Binder design against the UPF0235 protein HOI02_11615

The starting design is a 91-residue minibinder that rests its third and fourth helices, and the loop between them, against the UPF0235 protein HOI02_11615 of a Rhodospirillaceae bacterium. All structures and binding outcomes here are computed, not measured.

Target sequence: MGGNAPFSSHKSGVRLSVRLTPKARQAGVYGLALGADGAAYVKAGVSAPAEDGKANRALIKLLARALNLPASSMTIATGAAARHKSIQIVGDVAEIKKRLELFCGELEHE

Starting binder: SRSKLISELLYLLYYMSEKERRRDPRLRKKASKIFREIRKELYKKLKKKGGAKDEVDYALAVQRKFREFRRKARKAKSEKELKKAIEELLQ

Folding the sequences together gives this model.
């Protein structure tokens, strides 16, 4: 059971599921949603285009600041060329989950 | 319009329970659309004022306004108190 959280423990950290909109007019983290498979993910947008990894780098910058975690702890684990992607956040799993729980609790659920 | 957003959000939050909203897909979609419009308006207002370093700072400022709104909305014990919180969110 994947549950309703868009994140789970994975290896030396936590994986976070995100759907990214590049070239967004209002950058930010928009909310939580469920995919067709019932899995939860975070919706986010950045103004940067998708080309050359620009949107991915902007997404990591946004998430790092929103979560108050180092950008260097984050990498795109899957979906680098897709809108739906997972972010690997390396570090103390319990602390990262706590920050993600607080962060996601503040988001609008769709 | 601002007045329409206030009225719609007040109805959803004051006259509907949280459980009712979460169970009904139509109400969830309606709430989501209202919050999306509010986010758009707040972002525009903050960009017009300026002063933030970059788009991430504007995004985080919007998030802080929603956090403050949700805290006040949970404490509200009357329609008037909730309406005031919604109006403050949209200032």
């Amino acid at each position: 059971m994947g549950g309703n959280a868009p994140f789970s423990s994975h290896k030396s950290g936590v994986r976070l599921s995100v759907r990214l909109t590049p070239k967004a007019r209002q950058a930010g983290v928009y909310g939580l949603a469920l995919g067709a498979d019932g899995a939860a993910y975070v919706k986010a947008g950045v103004s940067a285009p998708a080309e050359d990894g620009k949107a991915n780098r902007a997404l990591i910058k946004l998430l790092a600041r929103a979560l108050n975690l180092p950008a260097s702890s984050m990498t795109i684990a899957t979906g680098a060329a897709a809108r739906h992607k997972s972010i690997q956040i390396v570090g103390d799993v319990a602390e990262i989950k706590k920050r993600l729980e607080l962060f996601c609790g503040e988001l609008e659920h769709e | 319009s601002r007045s329409k957003l206030i009225s719609e959000l007040l109805y959803l939050l004051y006259y509907m329970s949280e459980k009712e909203r979460r169970r009904d897909p139509r109400l969830r979609k309606k709430a989501s659309k209202i919050f999306r419009e509010i986010r758009k308006e707040l972002y525009k207002k903050l960009k017009k004022k300026g002063g933030a370093k970059d788009e991430v700072d504007y995004a985080l400022a919007v998030q802080r306004k929603f956090r403050e709104f949700r805290r006040k909305a949970r404490k509200a014990k009357s329609e008037k108190e909730l309406k005031k919180a919604i109006e403050e969110l949209l200032q």

Along binder helix 3, S32 and F35 meet the target's acidic tail, while R39, K40 and Y43 lie against target Q26, A27 and Y30. Where helix 4 begins, binder D54 and D57 face the basic patch of target K61 and R65, and binder E55 reaches target S47. Farther along, binder Q63 and R67 meet target E106. Substitutions always refer to the binder.

1. The first step combines F35Y and D57K. In helix 3, F35 rests on target E108; in helix 4, D57 forms a salt bridge with target R65. Predicted affinity is lower than that of the start, which remains the running best. Y35 keeps its contact, but K57 only grazes target R65. Putting a positive charge beside an arginine is the likely cost, though the pair does not isolate it.

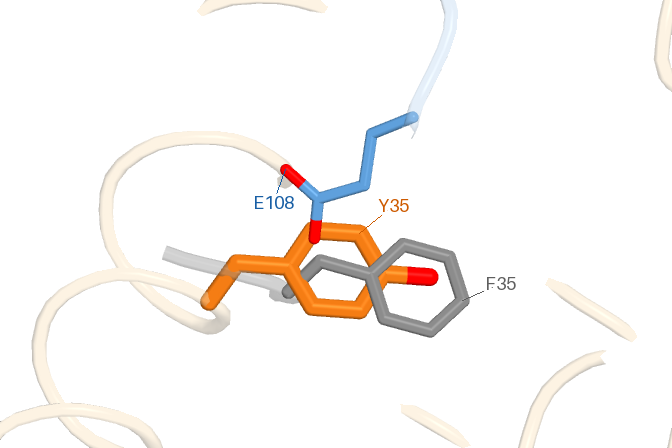
F35Y beside target E108, with the old side chain gray, the new one orange and target residues blue. These views use one predicted model apiece and draw its polar contacts as dashes; some don't hold up in repeat predictions, and the text doesn't count them.

2. A59S and R67F both fall in helix 4. A59 lightly touches target A27, G28 and L62, and R67 forms a salt bridge with target E106. According to the structural model, the pair decreases binding, and it is dropped. S59 hydrogen-bonds to the backbone of target A27, while F67 lies against target E106 with no charge to offer. The new bond may not repay the loss of that salt bridge and of the one between binder D54 and target K61.

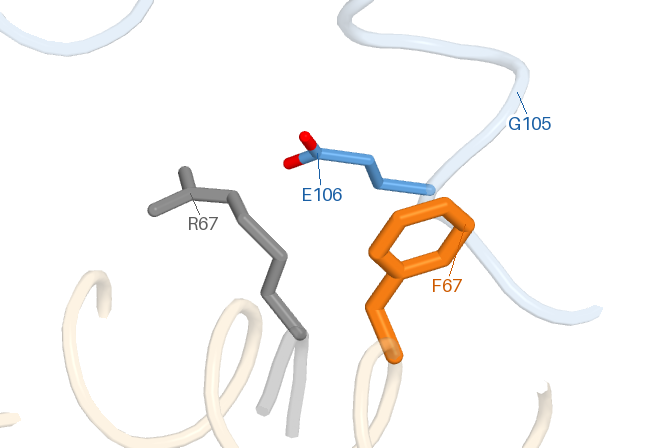
R67F with target G105 and E106.

3. The binder is altered by F35V and E55K. F35 leans on target E108, while E55 touches target A27 and hydrogen-bonds to the side chain and backbone of target S47. The predicted grip is greatly loosened, so neither is kept. No reliable bound arrangement emerges. Lysine cannot accept hydrogen bonds as glutamate does, and valine has less reach than phenylalanine, so either could contribute.

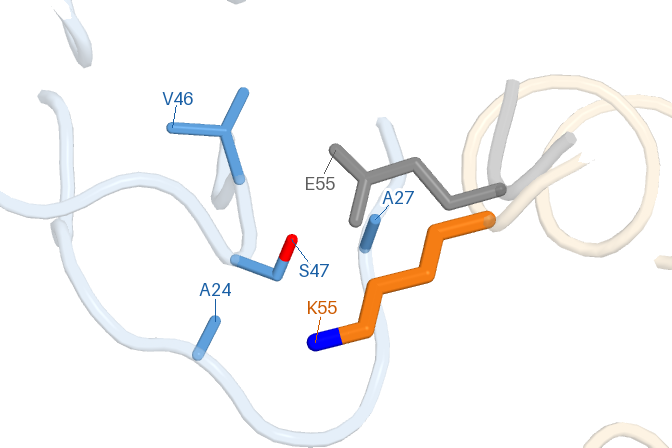
E55K, laid onto the earlier design's pose, with target A24, A27, V46 and S47.

4. This step pairs A59S with F66M. A59 skims target A27, G28 and L62, and F66, farther along helix 4, has no stable partner on the target. With both in place, the binder is predicted to bind more loosely, and the running best stands. S59 still only skims, while M66 reaches target E108. Binder R71 gains a salt bridge with target E106, but hydrogen bonds from S32 to target E110 and from E55 to the backbone of target S47 disappear, perhaps a poor exchange.

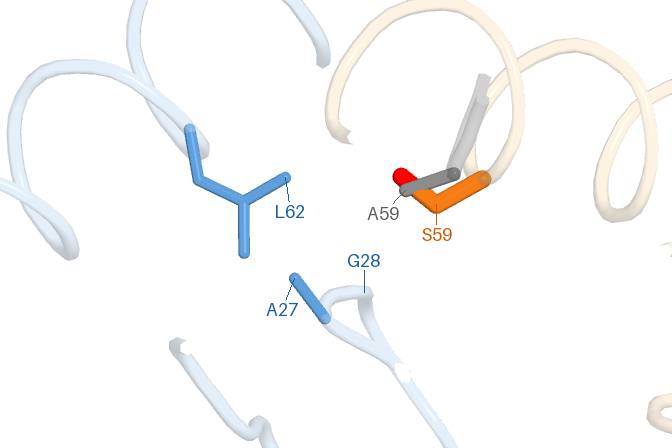
A59S with target A27, G28 and L62.

5. Next come S32N and R70V. S32 hydrogen-bonds to target E110, and R70 in helix 4 brushes target E106, L107 and E108. There is reason to expect much weaker binding, and the pair is discarded. The binder can no longer be placed with confidence. Both positions face the acidic tail, which may favor a small hydroxyl side chain, a positive charge, or both.

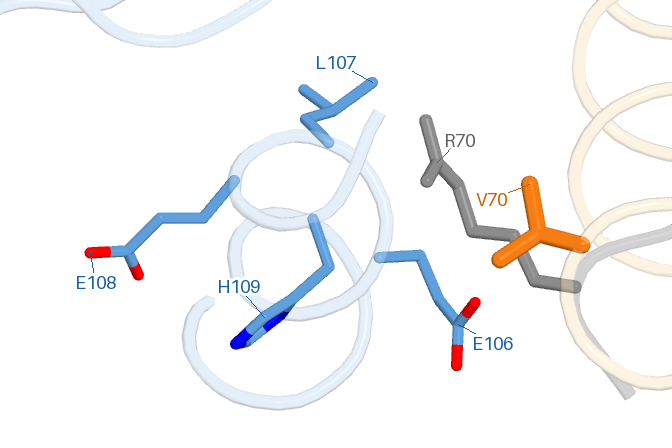
R70V with target E106, L107, E108 and H109.

6. K19E reverses a charge in helix 2, at a position with no lasting target contact. It is predicted to leave the binder about as potent at binding as the running best, and is not adopted. E19 also stays clear of the target, which probably explains the indifference, although binder R70 now rests on target E106.

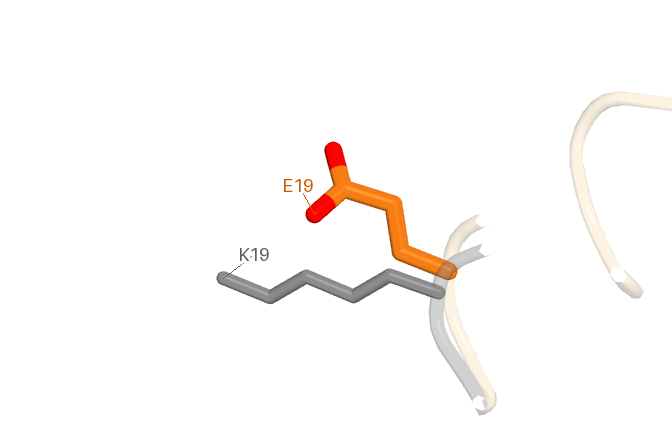
K19E, with the old binder laid onto the new pose and no target residue near enough to draw.

7. E55P and V56P change the beginning of helix 4, where E55 holds target S47 and V56 sits against target L62 and R65. The variant's computed affinity is far below that of the running best, and it is set aside. The model finds no dependable pose. Proline removes the glutamate's hydrogen-bonding group, and consecutive prolines may also distort the backbone.

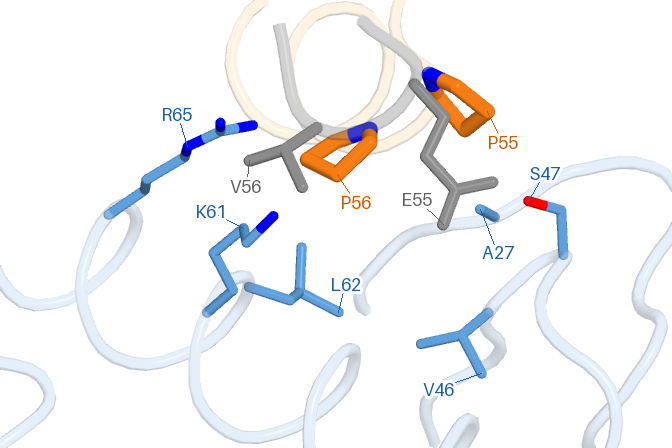
E55P and V56P with target A27, V46, S47, K61, L62 and R65.

8. This step joins F35Y to K40R in helix 3. F35 contacts target E108, and K40 contacts target Q26. In the structural model, the pair increases binding and becomes the running best. Y35 stays on target E108, R40 only brushes target Q26, and binder R39 gains a hydrogen bond to the backbone of target Y30. A subtle resettling of the helix could account for the gain, but neither substitution can be credited alone.

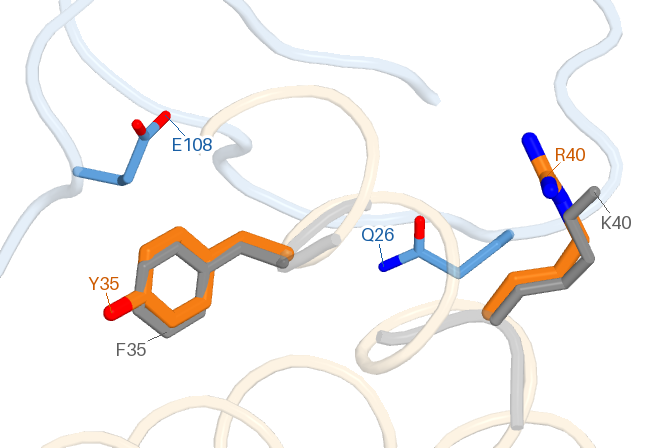
F35Y and K40R with target Q26 and E108.

9. The binder now receives E55R and A59G. E55 is bonded to target S47, and A59 sits lightly against target A27, G28 and L62. Its modelled grip becomes much looser, and both are dropped. There is no trustworthy pose to inspect. Arginine puts hydrogen-bond donors where an acceptor was, and glycine tends to destabilize helices; both are plausible causes.

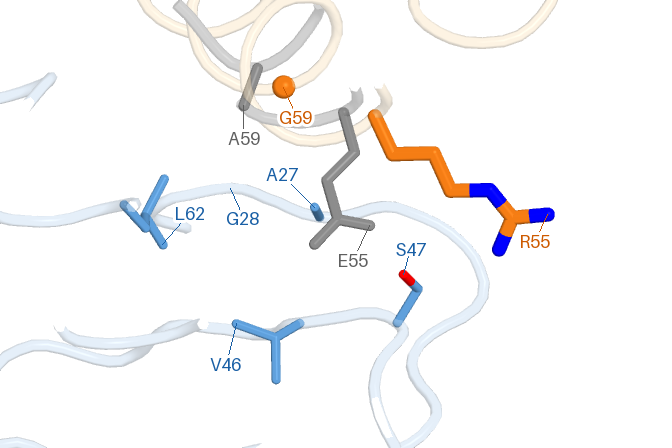
E55R and A59G with target A27, G28, V46, S47 and L62.

10. Q63L and F66M lie in the middle of helix 4. Q63 makes only glancing contact with target F103 and E106, and F66 makes none that persists. Once they are introduced, the binder is predicted to bind more tightly, and both are carried forward. L63 nestles against target V29 and F103, M66 has no regular partner, and binder R71 gains a salt bridge with target E106. Leucine plausibly suits this hydrophobic patch better than glutamine, though it is not tested alone.

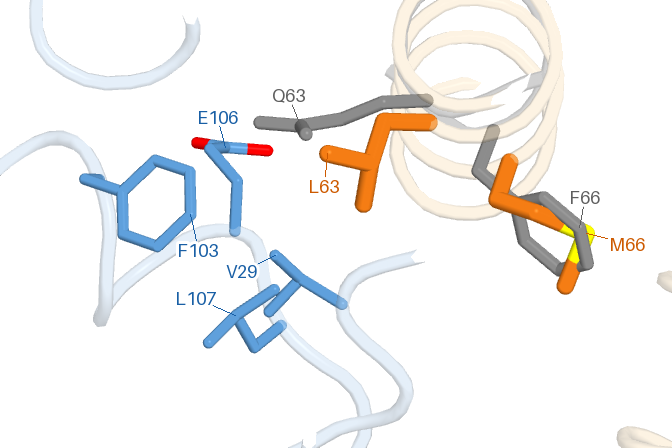
Q63L and F66M with target V29, F103, E106 and L107.

11. D54H and E55D alter neighboring acids. D54, in the loop, forms salt bridges with target K61 and R65, while E55 engages target A27 and S47. Binding is expected to be weaker, so the running best is unchanged. H54 has no stable target contact, D55 scarcely reaches target S47, and binder V56 leaves target K61 and R65. Losing the salt bridges and hydrogen bonds probably loosens this end of the interface.

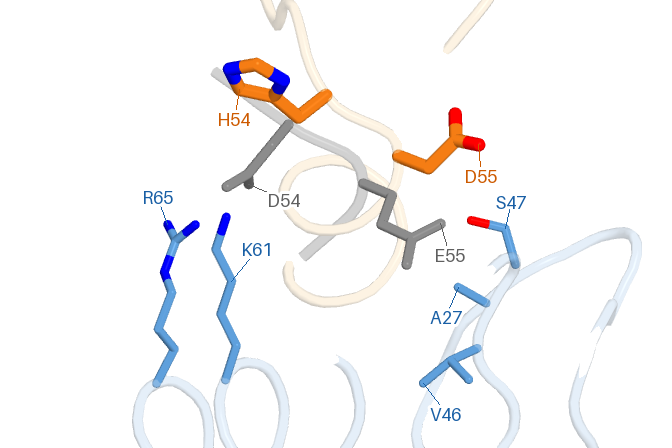
E55D and D54H with target A27, V46, S47, K61 and R65.

12. A31M enlarges a helix 3 residue that has no consistent target contact. The prediction is that it renders the binder more potent at binding, and it joins the running best. M31 makes no consistent contact either, so the contacts do not explain the gain.

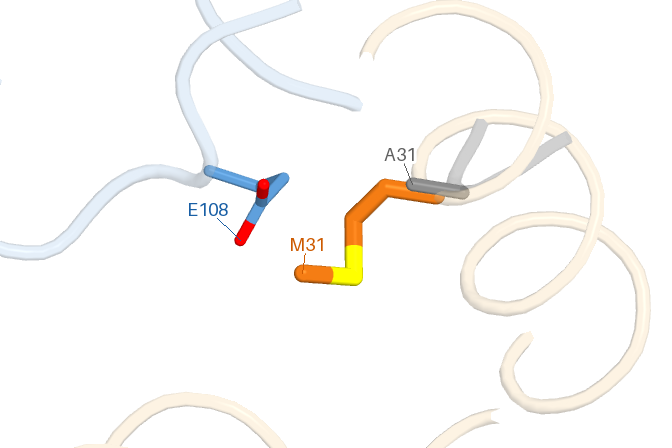
A31M with target E108.

13. R22Y and L60I come together. R22 in helix 2 has no settled target contact, while L60 in helix 4 lies on target R65 and A66. Predicted affinity falls relative to the running best, and neither is retained. Y22 grazes target L34, I60 keeps leucine's partners, and binder Y43 leaves target A27. Isoleucine branches near the backbone and may suit the helix less well, but the contacts give no clear cause.

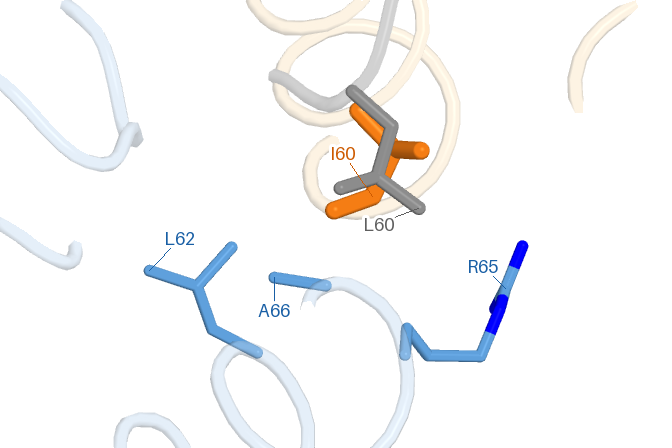
L60I with target L62, R65 and A66.

14. Here L60I accompanies R71I. L60 rests on target R65 and A66, and R71, later in helix 4, just reaches target E106. The model indicates decreased binding, and the pair is left behind. I60 again keeps its partners, while I71 loses touch with the target. The shared substitution hints that leucine is preferred at position 60, although removing a positive charge near target E106 could also matter.

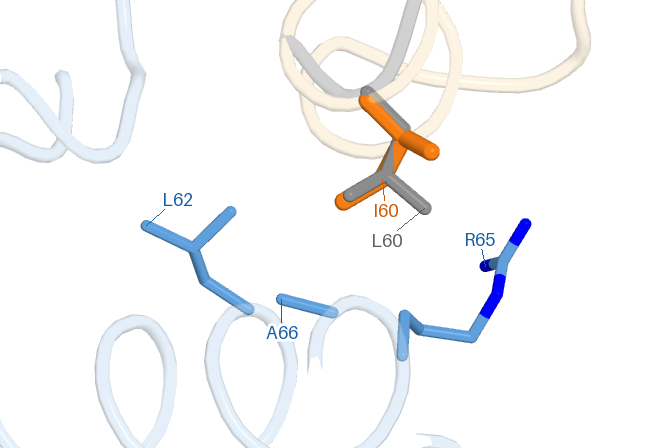
L60I beside target L62, R65 and A66.

15. The binder is altered by Y43S and E55K. Y43 in helix 3 covers target Q26 and A27, and E55 meets target A27 and S47. Its predicted grip is sharply loosened, and the running best holds. S43 hydrogen-bonds to target Q26 and K55 to target S47, but their predecessors' packing and the bond to the backbone of target S47 are gone. Binder R39 and R70 also lose bonds to the target backbone. The remaining polar contacts seem a poor replacement for that fit.

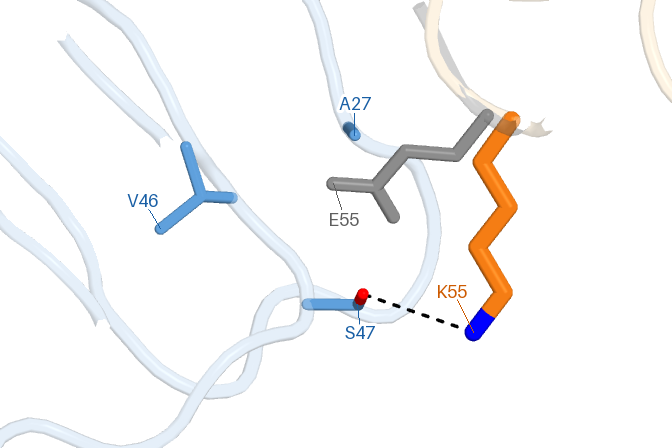
E55K with target A27, V46 and S47.

16. E55D, on its own, shortens the acid that touches target A27 and bonds to target S47. With aspartate in place, the binder is expected to bind more loosely, so glutamate stays. D55 keeps a hydrogen bond to target S47 but loses the backbone bond and the contact with target A27. Gains elsewhere, including a salt bridge from binder R67 to target E106, do not compensate. Since charge is unchanged, reach appears to matter here.

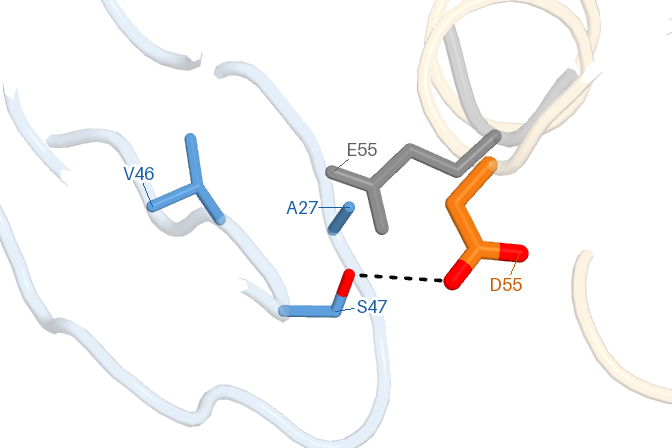
E55D with target A27, V46 and S47.

17. R39K and R67Y replace arginines in helices 3 and 4. R39 lies on target Y30 and hydrogen-bonds to its backbone, and R67 rests on target E106. The pair is predicted to render the binder less potent at binding, and is not kept. K39 instead makes a backbone hydrogen bond with target Q26 and a salt bridge with target E108, while Y67 stays on target E106. Leaving target Y30, or losing positive charge at binder position 67, may outweigh the new contacts.

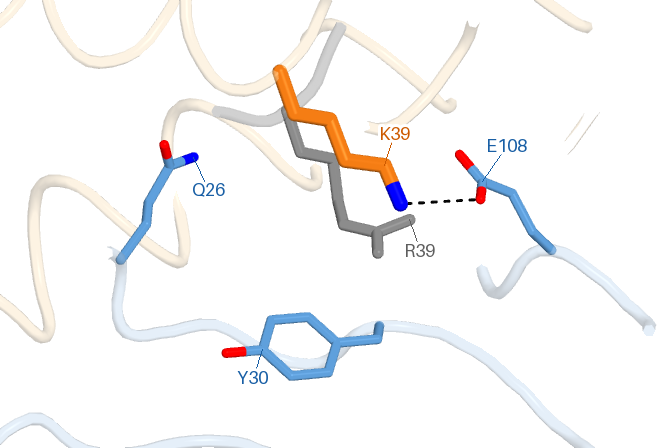
R39K with target Q26, Y30 and E108.

The overall best is the design from step 12, carrying A31M, F35Y, K40R, Q63L and F66M. It is predicted to bind far better than the start, and its interface is modelled with confidence.

Final binder: SRSKLISELLYLLYYMSEKERRRDPRLRKKMSKIYREIRRELYKKLKKKGGAKDEVDYALAVLRKMREFRRKARKAKSEKELKKAIEELLQ

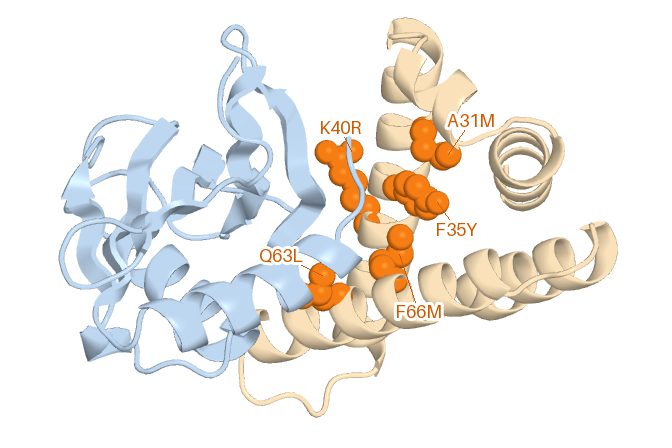
The final complex, with the target pale blue, the binder pale orange and side chains that differ from the start as orange spheres.

The predictions favor an acidic beginning to binder helix 4. The clearest preference is glutamate at position 55, which offers both reach and hydrogen-bond acceptors to target S47. Binder D54 and D57 complement target K61 and R65. Nonpolar side chains fill the middle: binder V56 and L60 against the target helix bearing R65, A59 on target A27, and L63 on target F103. Binder R67 and R70 then bring positive charge to the region around target E106.

On helix 3, the favored design has serine at 32 and tyrosine at 35 against the acidic tail, arginine at 39 for the backbone of target Y30, and arginine at 40 and tyrosine at 43 against target Q26. Methionine at 31 helps predicted binding without a steady contact.

The predictions argue against shortening binder E55. With less certainty, because the substitutions come in pairs, they also discourage positive charges at binder positions 55 and 57, removing the acid at 54, prolines at 55 and 56, isoleucine at 60, shrinking the aromatics at 35 and 43, and replacing A59 or the interface arginines.